Antibody variants against a DUF1797 family protein

The binder covered a largely polar, acid-rich surface of the DUF1797 family protein from Limosilactobacillus reuteri, made up of a short helical stretch and the neighbouring strands and loops. All structures were computer models, and their effects on binding were predicted rather than measured.

Target sequence: MTEAELVVIIIRLIAMQNDDSRDRQKLTFEKFGIPLCYVTYIHSMEEFIFVRYRPYERFRFDDIDLVAIEVF

Starting antibody Fv, with residues numbered sequentially along each chain: VH: EVKLVESGGGLVQPGGSLRLSCATSGFSFGDRSMAWVRQPPGKALEWLAFIKNEAAGGTTDYSASVKGRFTISRDNSQSILYLQMNTLRAEDSATYYCARLGKKSNFIPYWGQGTLVTVSA VL: QVLMTQTPLSLPVSLGDQASISCRSSQSLLSDKGTNYLEWYLQKPGQSPKLLIYKASNRASGVPDRFSGSGSGTDFTLKISRVEAEDLGVYYCFQTLTTPYTFGGGTKLEIK

Backbone model:
Amino acid sequence: MTEAELVVIIIRLIAMQNDDSRDRQKLTFEKFGIPLCYVTYIHSMEEFIFVRYRPYERFRFDDIDLVAIEVF
Amino acid sequence: EVKLVESGGGLVQPGGSLRLSCATSGFSFGDRSMAWVRQPPGKALEWLAFIKNEAAGGTTDYSASVKGRFTISRDNSQSILYLQMNTLRAEDSATYYCARLGKKSNFIPYWGQGTLVTVSA
Amino acid sequence: QVLMTQTPLSLPVSLGDQASISCRSSQSLLSDKGTNYLEWYLQKPGQSPKLLIYKASNRASGVPDRFSGSGSGTDFTLKISRVEAEDLGVYYCFQTLTTPYTFGGGTKLEIK
């Protein structure tokens, strides 16, 4: 793991926040073509929803840094 | 999840005072602007006041109907919003709603269930 | 202070009908950046209000696509393409351009 990987995650999450073309913006994170988790940003609530596939977990986050850590 | 729970309503005589509280949980309270909105029985909603988040300097503003009589305040350490209501009048009788605003927006995606205030002799 | 006028005050409909609610403001709600700070809320009987539309035309999360908002400046419309029983209640427009923020007087959507 490097801080470069975390920075890339944060940059992508910031891009979700800046794209208000839809109320909900979704981004899936993969490794070797396998989806591991996804993040949804909801503009009307200014909140993130994180879902991990294995094990299945769903968390609501108010803070981009906490989401980035969970993705990492 | 996000919870907003108002309390402190009740029966009070004209000229009296009440302090409403809104206990919050499930979000970073200090990062959100907050507001109070009221609704007299059978009447329209009325925005009363907001208090901005820390990043916006914690500034407040009020409707003309309550300015000088009501004070909005917050305790970020306890995640509680307050409305101090002084010099109450019969027309202040209403259900009072706690409202969570955005970090940068003022529309209201989250509302409490309300607390009833009745001002009657 | 910005005055918000809703028409009609009461709107009787049959289920499945289209409904249209008007909101007019005494001042333009269009910012210099081109955003209309106009919102729509629904309050069902015995419930707290619920955000339907923000920035005049954006549906909040979970709001069905039969709801649409339109308009700019001083004239705004909320349309419901096919009214369902859960749509009944009082609709409020709300402006958040200039403090003090102000609600319209409400429009009650009810069954004929």
């Amino acid at each position: 793991m490097t801080e470069a990987e975390l920075v890339v995650i944060i940059i992508r999450l910031i891009a979700m926040q800046n794209d208000d073309s839809r109320d909900r913006q979704k981004l899936t994170f993969e490794k070797f073509g396998i989806p591991l988790c996804y993040v949804t940003y909801i503009h009307s609530m200014e909140e993130f929803i994180f879902v991990r596939y294995r094990p299945y977990e769903r968390f609501r986050f108010d803070d981009i840094d906490l989401v980035a850590i969970e993705v990492f | 999840e996000v919870k907003l729970v108002e309390s402190g309503g009740g029966l009070v005589q004209p000229g009296g005072s009440l302090r409403l509280s809104c206990a919050t949980s499930g979000f970073s309270f200090g990062d959100r602007s907050m507001a109070w909105v009221r609704q007299p029985p059978g009447k329209a909603l009325e925005w009363l006041a907001f208090i901005k988040n820390e990043a916006a300097g914690g500034t407040t503003d009020y409707s003309a109907s309550v300015k000088g009589r009501f004070t909005i305040s917050r305790d970020n350490s306890q995640s509680i919003l307050y409305l101090q209501m002084n010099t109450l009048r019969a027309e202040d009788s209403a259900t009072y709603y706690c409202a969570r605003l955005g970090k940068k927006s003022n529309f209201i995606p989250y509302w409490g269930q309300g607390t009833l205030v009745t001002v009657s002799a | 202070q910005v005055l918000m006028t809703q028409t009609p005050l009461s709107l009787p409909v049959s289920l499945g009908d289209q409904a249209s609610i008007s909101c007019r403001s005494s001042q333009s709600l269009l910012s210099d950046k081109g955003t209309n700070y106009l919102e729509w809320y629904l309050q069902k009987p015995g419930q707290s209000p619920k955000l339907l539309i923000y920035k005049a035309s954006n549906r909040a999360s979970g709001v069905p696509d039969r709801f649409s908002g339109s308009g700019s400046g001083t004239d705004f419309t909320l349309k419901i393409s096919r009214v369902e029983a859960e749509d009944l209640g009082v609709y409020y427009c709300f402006q958040t351009l200039t403090t003090p923020y102000t609600f319209g007087g409400g429009t009650k959507l009810e069954i004929k």

At the start, the heavy-chain CDR-H3 loop lay along target Ser44, Met45, Glu46 and Glu47. Heavy-chain Arg32 formed salt bridges with target Glu46 and Asp62, heavy-chain Arg100 paired with target Glu47, and the light chain met target Asp23, Arg24 and Ser44. This design served as the first lead.

In round 1, our calculations indicated that heavy-chain K103N and P109A were about neutral toward complex formation. Asn103 kept the backbone hydrogen bond to target Glu46 but lost the lysine's bond to the target Asp62 backbone. Ala109 still rested on target Met45, though no longer on Ser44. The lost contacts seemed dispensable, and the current lead stayed.

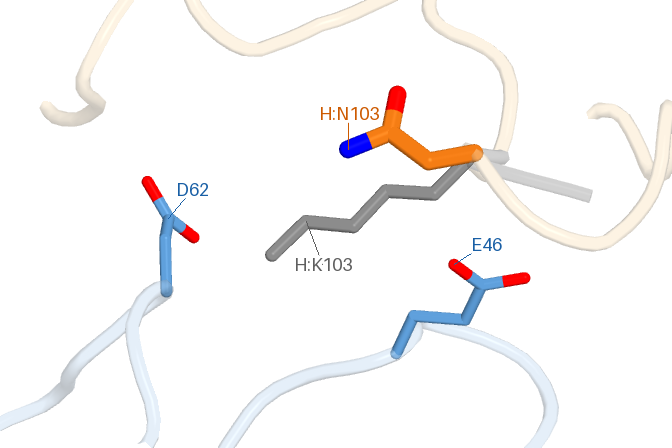
Heavy-chain K103N near target Glu46 and Asp62, with the old side chain gray, the new one orange and target residues blue. Only one of the repeated predictions is pictured each time, with dashes for its possible hydrogen bonds; the text counts only contacts that most of the models share.

In round 2, binding with heavy-chain K103R, F107D and Y110F was predicted to worsen, and no reliable pose emerged. F107D put a charge where a ring had packed on target Ser44, and Y110F removed a hydroxyl at a residue bonded to target Glu47. Either could have hurt.

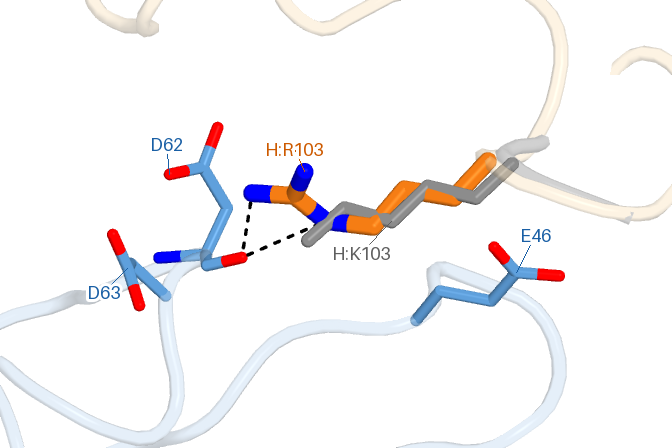
Heavy-chain K103R with target Glu46, Asp62 and Asp63.

In round 3, with heavy-chain K103R and light-chain A60P, the binder was expected to hold the target about as tightly as the current lead, which was retained. Arg103 added a salt bridge to target Asp62 and Pro60 packed on target Ser44, while light-chain Ser61 lost its bond to that serine. Arginine thus looked tolerable at 103, casting suspicion on the other changes in round 2.

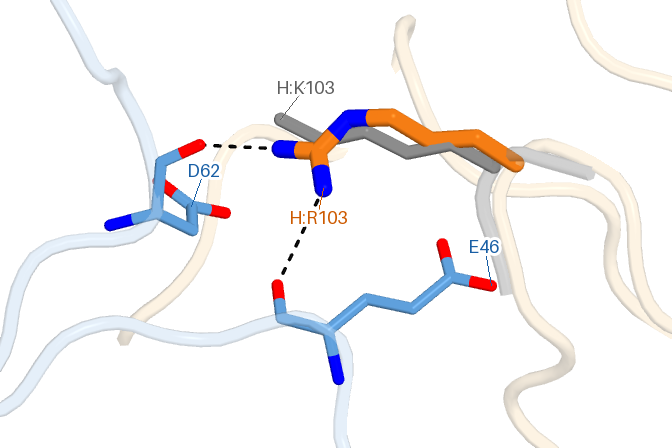
Heavy-chain K103R beside target Glu46 and Asp62.

In round 4, owing to heavy-chain S28F and G102D, the modelled complex weakened greatly and had no dependable pose. Ser28 had bonded to target Asp62 through its backbone, and Gly102 had grazed target Glu46. An aspartate so near that glutamate may have been repelled, though the bulky phenylalanine could also have contributed.

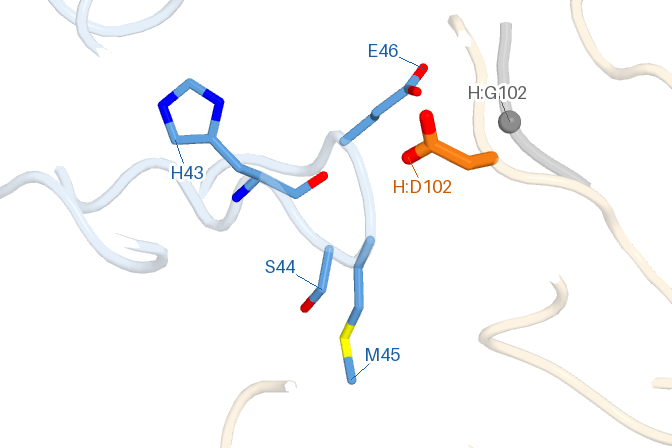
Heavy-chain G102D overlaid on the earlier pose, with target His43 through Glu46.

In round 5, our calculations indicated that heavy-chain F27R and R32K disfavored complex formation, leaving the pose uncertain. Phe27 had hardly reached the target, whereas Arg32 had engaged target Glu46, Asp62 and the Met45 backbone. Lysine kept the charge but perhaps could not replace the broad, multiply bonding guanidinium group.

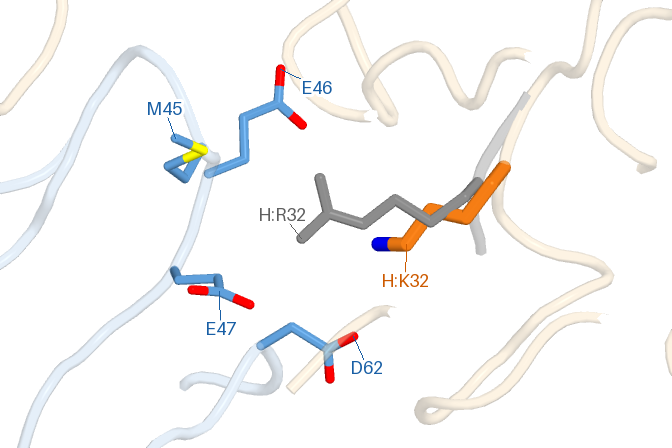
Heavy-chain R32K with target Met45, Glu46, Glu47 and Asp62.

In round 6, binding with heavy-chain F107H and light-chain A60V was predicted to improve. His107 packed on target Ser44 as phenylalanine had and added a hydrogen bond to its backbone. Val60 also packed on that serine, which alanine had only brushed. A polar ring and a compact branched side chain seemed to suit this spot together, and both entered the current lead.

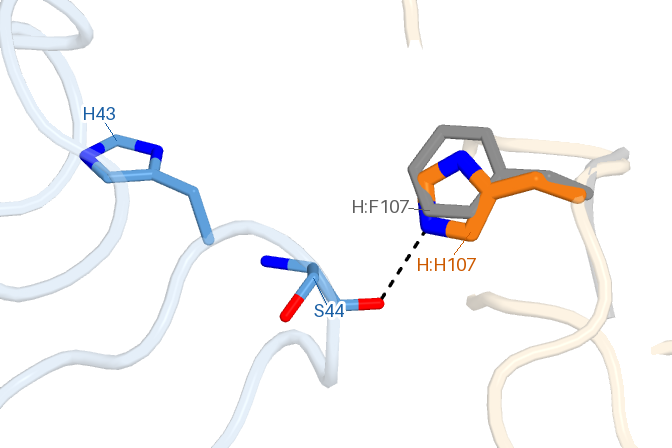
Heavy-chain F107H beside target His43 and Ser44.

In round 7, with heavy-chain G102H, K103N and P109A, the binder was expected to grip the target more tightly. Where glycine had offered little, His102 bonded to the target His43 backbone and packed on Ser44 and Glu46. Asn103 and Ala109 behaved as in round 1, where they had been neutral, so the histidine was the likeliest source of the gain. All three were carried forward.

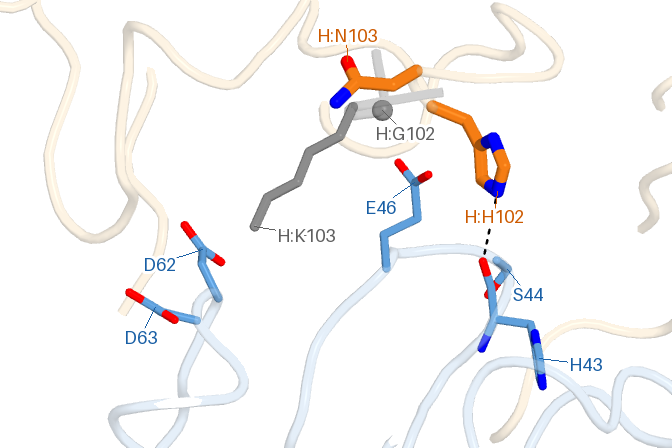
Heavy-chain G102H and K103N with target His43, Ser44, Glu46, Asp62 and Asp63.

In round 8, owing to heavy-chain N103V and Y110F, the modelled complex weakened. Val103 added packing on target Glu46, while Phe110 kept its packing but lost the hydrogen bond to target Glu47. The salt bridges from heavy-chain Arg32 to target Asp62 and from heavy-chain Arg100 to target Glu47 also disappeared, suggesting a wider disturbance of the polar network.

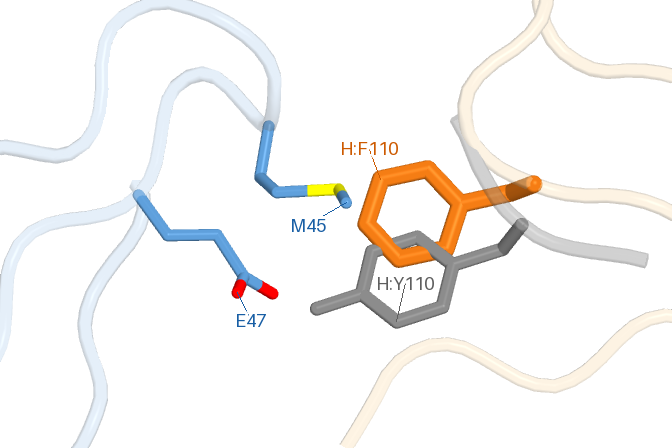
Heavy-chain Y110F beside target Met45 and Glu47.

In round 9, our calculations indicated that heavy-chain H107Y and light-chain S61H strongly disfavored complex formation. Tyr107 lost the histidine's hydrogen bond and packing at target Ser44. His61 reproduced the serine's contacts with target Asp23, Arg24 and Ile42, so the poorer fit at heavy-chain 107 seemed the more likely cause.

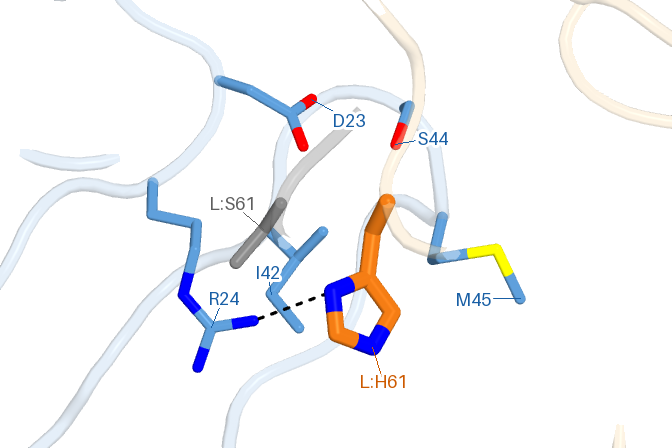
Light-chain S61H with target Asp23, Arg24, Ile42, Ser44 and Met45.

In round 10, binding with heavy-chain F27W, S28R and R32E was predicted to worsen sharply, without a credible pose. Besides the added bulk at 27 and 28, the charge at 32 was reversed, which probably turned attraction to target Glu46 and Asp62 into repulsion.

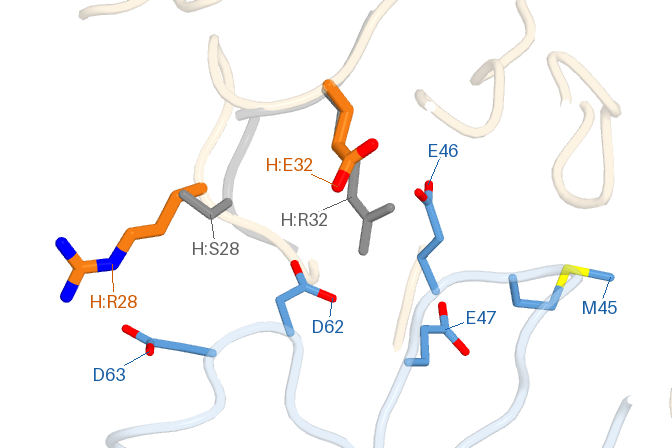
Heavy-chain R32E and S28R overlaid on the earlier pose, with target Met45, Glu46, Glu47, Asp62 and Asp63.

In round 11, with heavy-chain S28R and H102N plus light-chain Y54E, the binder was expected to hold the target far more loosely, and its placement was unresolved. The changes removed both rings that had packed on target Ser44 from positions 102 and 54. Glu54 may also have been repelled by target Asp23, the tyrosine's former hydrogen-bond partner.

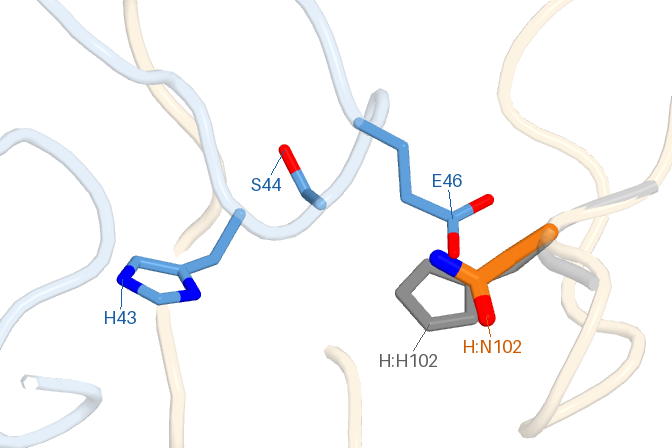
Heavy-chain H102N overlaid on the earlier pose, with target His43, Ser44 and Glu46.

In round 12, owing to heavy-chain R32N and light-chain V60N, the modelled complex weakened greatly, again with no trustworthy pose. Short, neutral asparagine could not supply the arginine's salt bridges to target Glu46 and Asp62, and it may have been a poor substitute for valine against target Ser44.

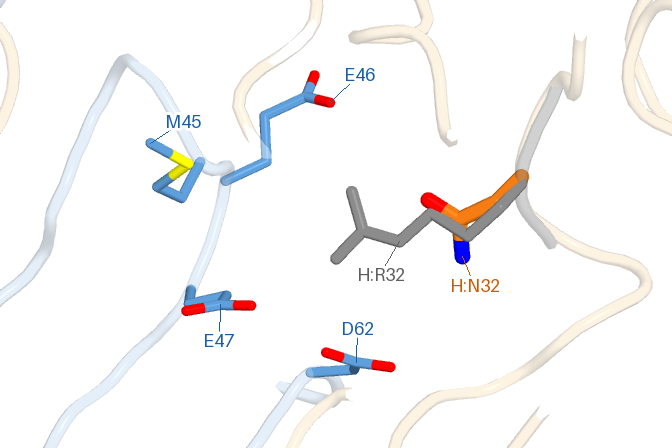
Heavy-chain R32N overlaid on the earlier pose, with target Met45, Glu46, Glu47 and Asp62.

In round 13, our calculations indicated that heavy-chain R100N and Y110L with light-chain V60L strongly disfavored complex formation. No convincing pose was found. Arg100 and Tyr110 had both bonded to target Glu47, so that acid probably lost its partners, while the larger leucine at 60 may have crowded target Ser44.

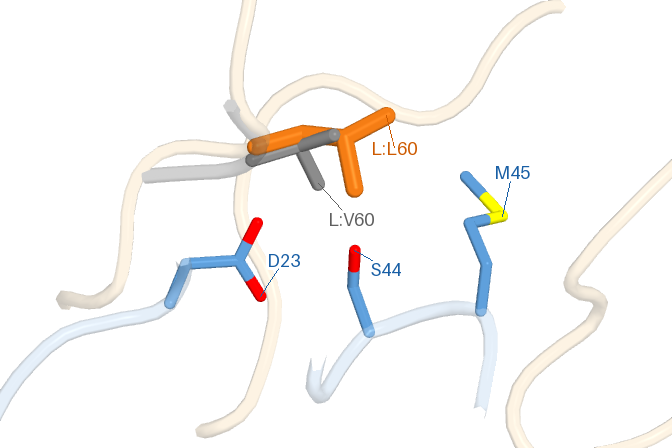
Light-chain V60L overlaid on the earlier pose, with target Asp23, Ser44 and Met45.

In round 14, binding with heavy-chain K104N and light-chain Y54A was predicted to worsen considerably. Neither new residue made steady contact, and heavy-chain Arg100 switched from target Glu47 to Asp62. Lys104 had only skimmed target Glu46, whereas Tyr54 had bonded to target Asp23 and packed on Asp23 and Ser44. Losing the tyrosine likely mattered more, although a positive charge was also removed.

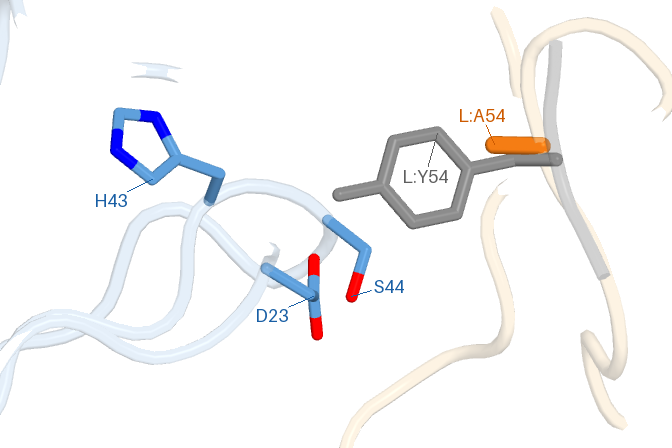
Light-chain Y54A with target Asp23, His43 and Ser44.

In round 15, with heavy-chain F27K, R32I and H107S, the binder was expected to hold the target much more loosely and had no settled pose. Isoleucine offered nothing polar to target Glu46 and Asp62, and serine was probably too small to cover target Ser44 as histidine had.

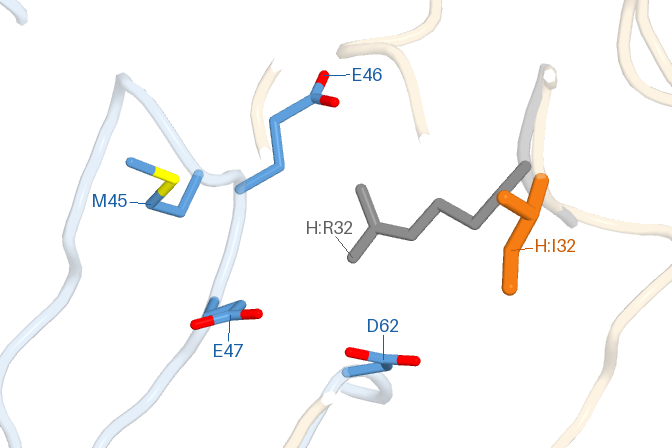
Heavy-chain R32I overlaid on the earlier pose, with target Met45, Glu46, Glu47 and Asp62.

In round 16, owing to heavy-chain R32N and Y110H with light-chain S61E, the modelled complex weakened. Glu61 gained a salt bridge to target Arg24, but Asn32 merely brushed target Asp62, and His110 kept target Met45 while losing Glu47. The new charge pair apparently could not offset these losses.

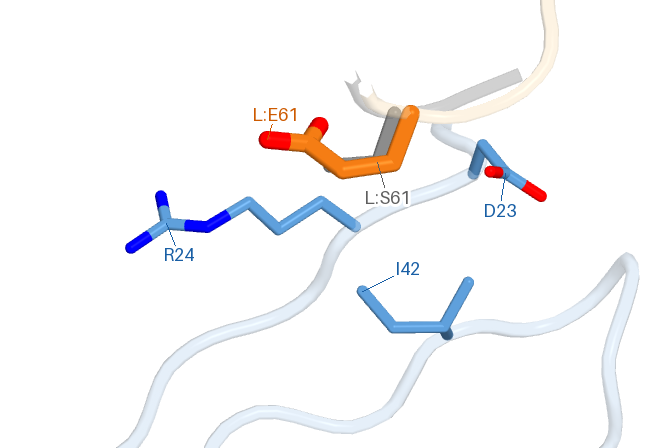
Light-chain S61E with target Asp23, Arg24 and Ile42.

In round 17, our calculations indicated that heavy-chain Y110K and light-chain N58M favored complex formation. Met58 packed on target Arg22 and Asp23, where asparagine had made no steady contact. Lys110 packed on target Met45 but gave up the tyrosine's contacts with Glu47, so these were evidently not essential. The flexible methionine and an extra positive charge near an acidic surface may both have helped, and the pair joined the current lead.

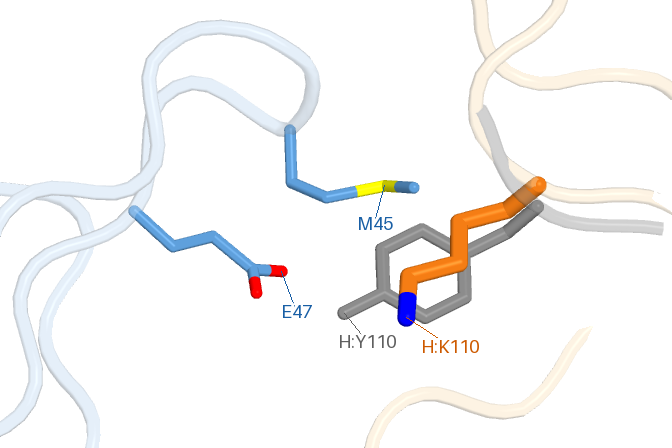
Heavy-chain Y110K beside target Met45 and Glu47.

In round 18, binding with heavy-chain G26Y and light-chain V60H was predicted to worsen sharply, and the binder adopted a different pose. Tyr26 lost the glycine's backbone bond to target Arg60, while His60 left target Ser44 to bond and pack with Asp62. The original arrangement may have had no room for these larger side chains.

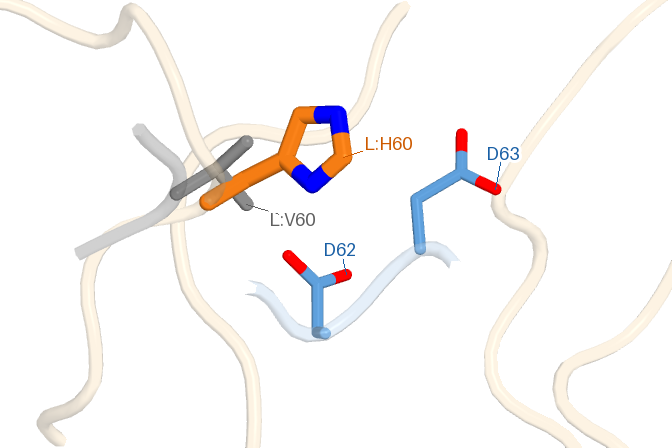
Light-chain V60H with target Asp62 and Asp63, the previous binder laid onto the new pose.

The best design was the lead from round 17, carrying heavy-chain G102H, K103N, F107H, P109A and Y110K with light-chain N58M and A60V. It was predicted to bind far better than the start, with moderate confidence in its interface, which also included a salt bridge from light-chain Lys55 to target Asp20.

Its sequence: VH: EVKLVESGGGLVQPGGSLRLSCATSGFSFGDRSMAWVRQPPGKALEWLAFIKNEAAGGTTDYSASVKGRFTISRDNSQSILYLQMNTLRAEDSATYYCARLHNKSNHIAKWGQGTLVTVSA VL: QVLMTQTPLSLPVSLGDQASISCRSSQSLLSDKGTNYLEWYLQKPGQSPKLLIYKASMRVSGVPDRFSGSGSGTDFTLKISRVEAEDLGVYYCFQTLTTPYTFGGGTKLEIK

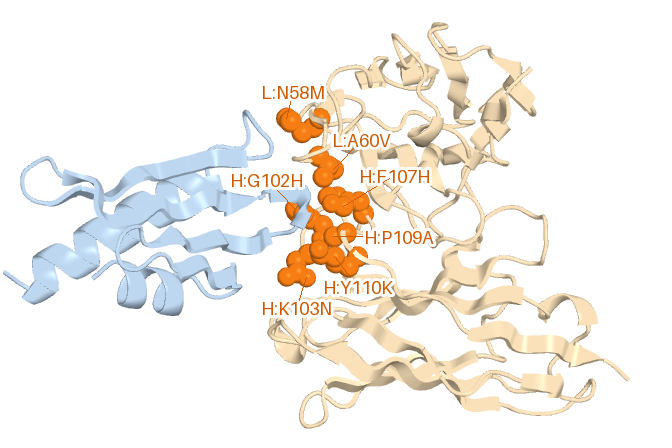
The whole final complex, with the target pale blue, the binder pale orange and side chains that differ from the start as orange spheres.

Every variant combined changes, so single-position preferences remained inferences. The predictions favored arginines at heavy-chain 32 and 100, facing target Glu46, Asp62 and Glu47. Around target His43 and Ser44, they favored histidines at heavy-chain 102 and 107, able both to pack and to bond to backbone, with a compact valine at light-chain 60. Target Met45 was covered by heavy-chain Ala109 and Lys110, and the target loop at Arg22 and Asp23 suited light-chain tyrosine at 54 and methionine at 58. Heavy-chain 103 bonded through its backbone and tolerated lysine, arginine or asparagine. The predictions disfavored designs that replaced heavy-chain Arg32 or light-chain Tyr54, brought acids near the target's own, or put bulky residues at heavy-chain 26 and 28 or light-chain 60.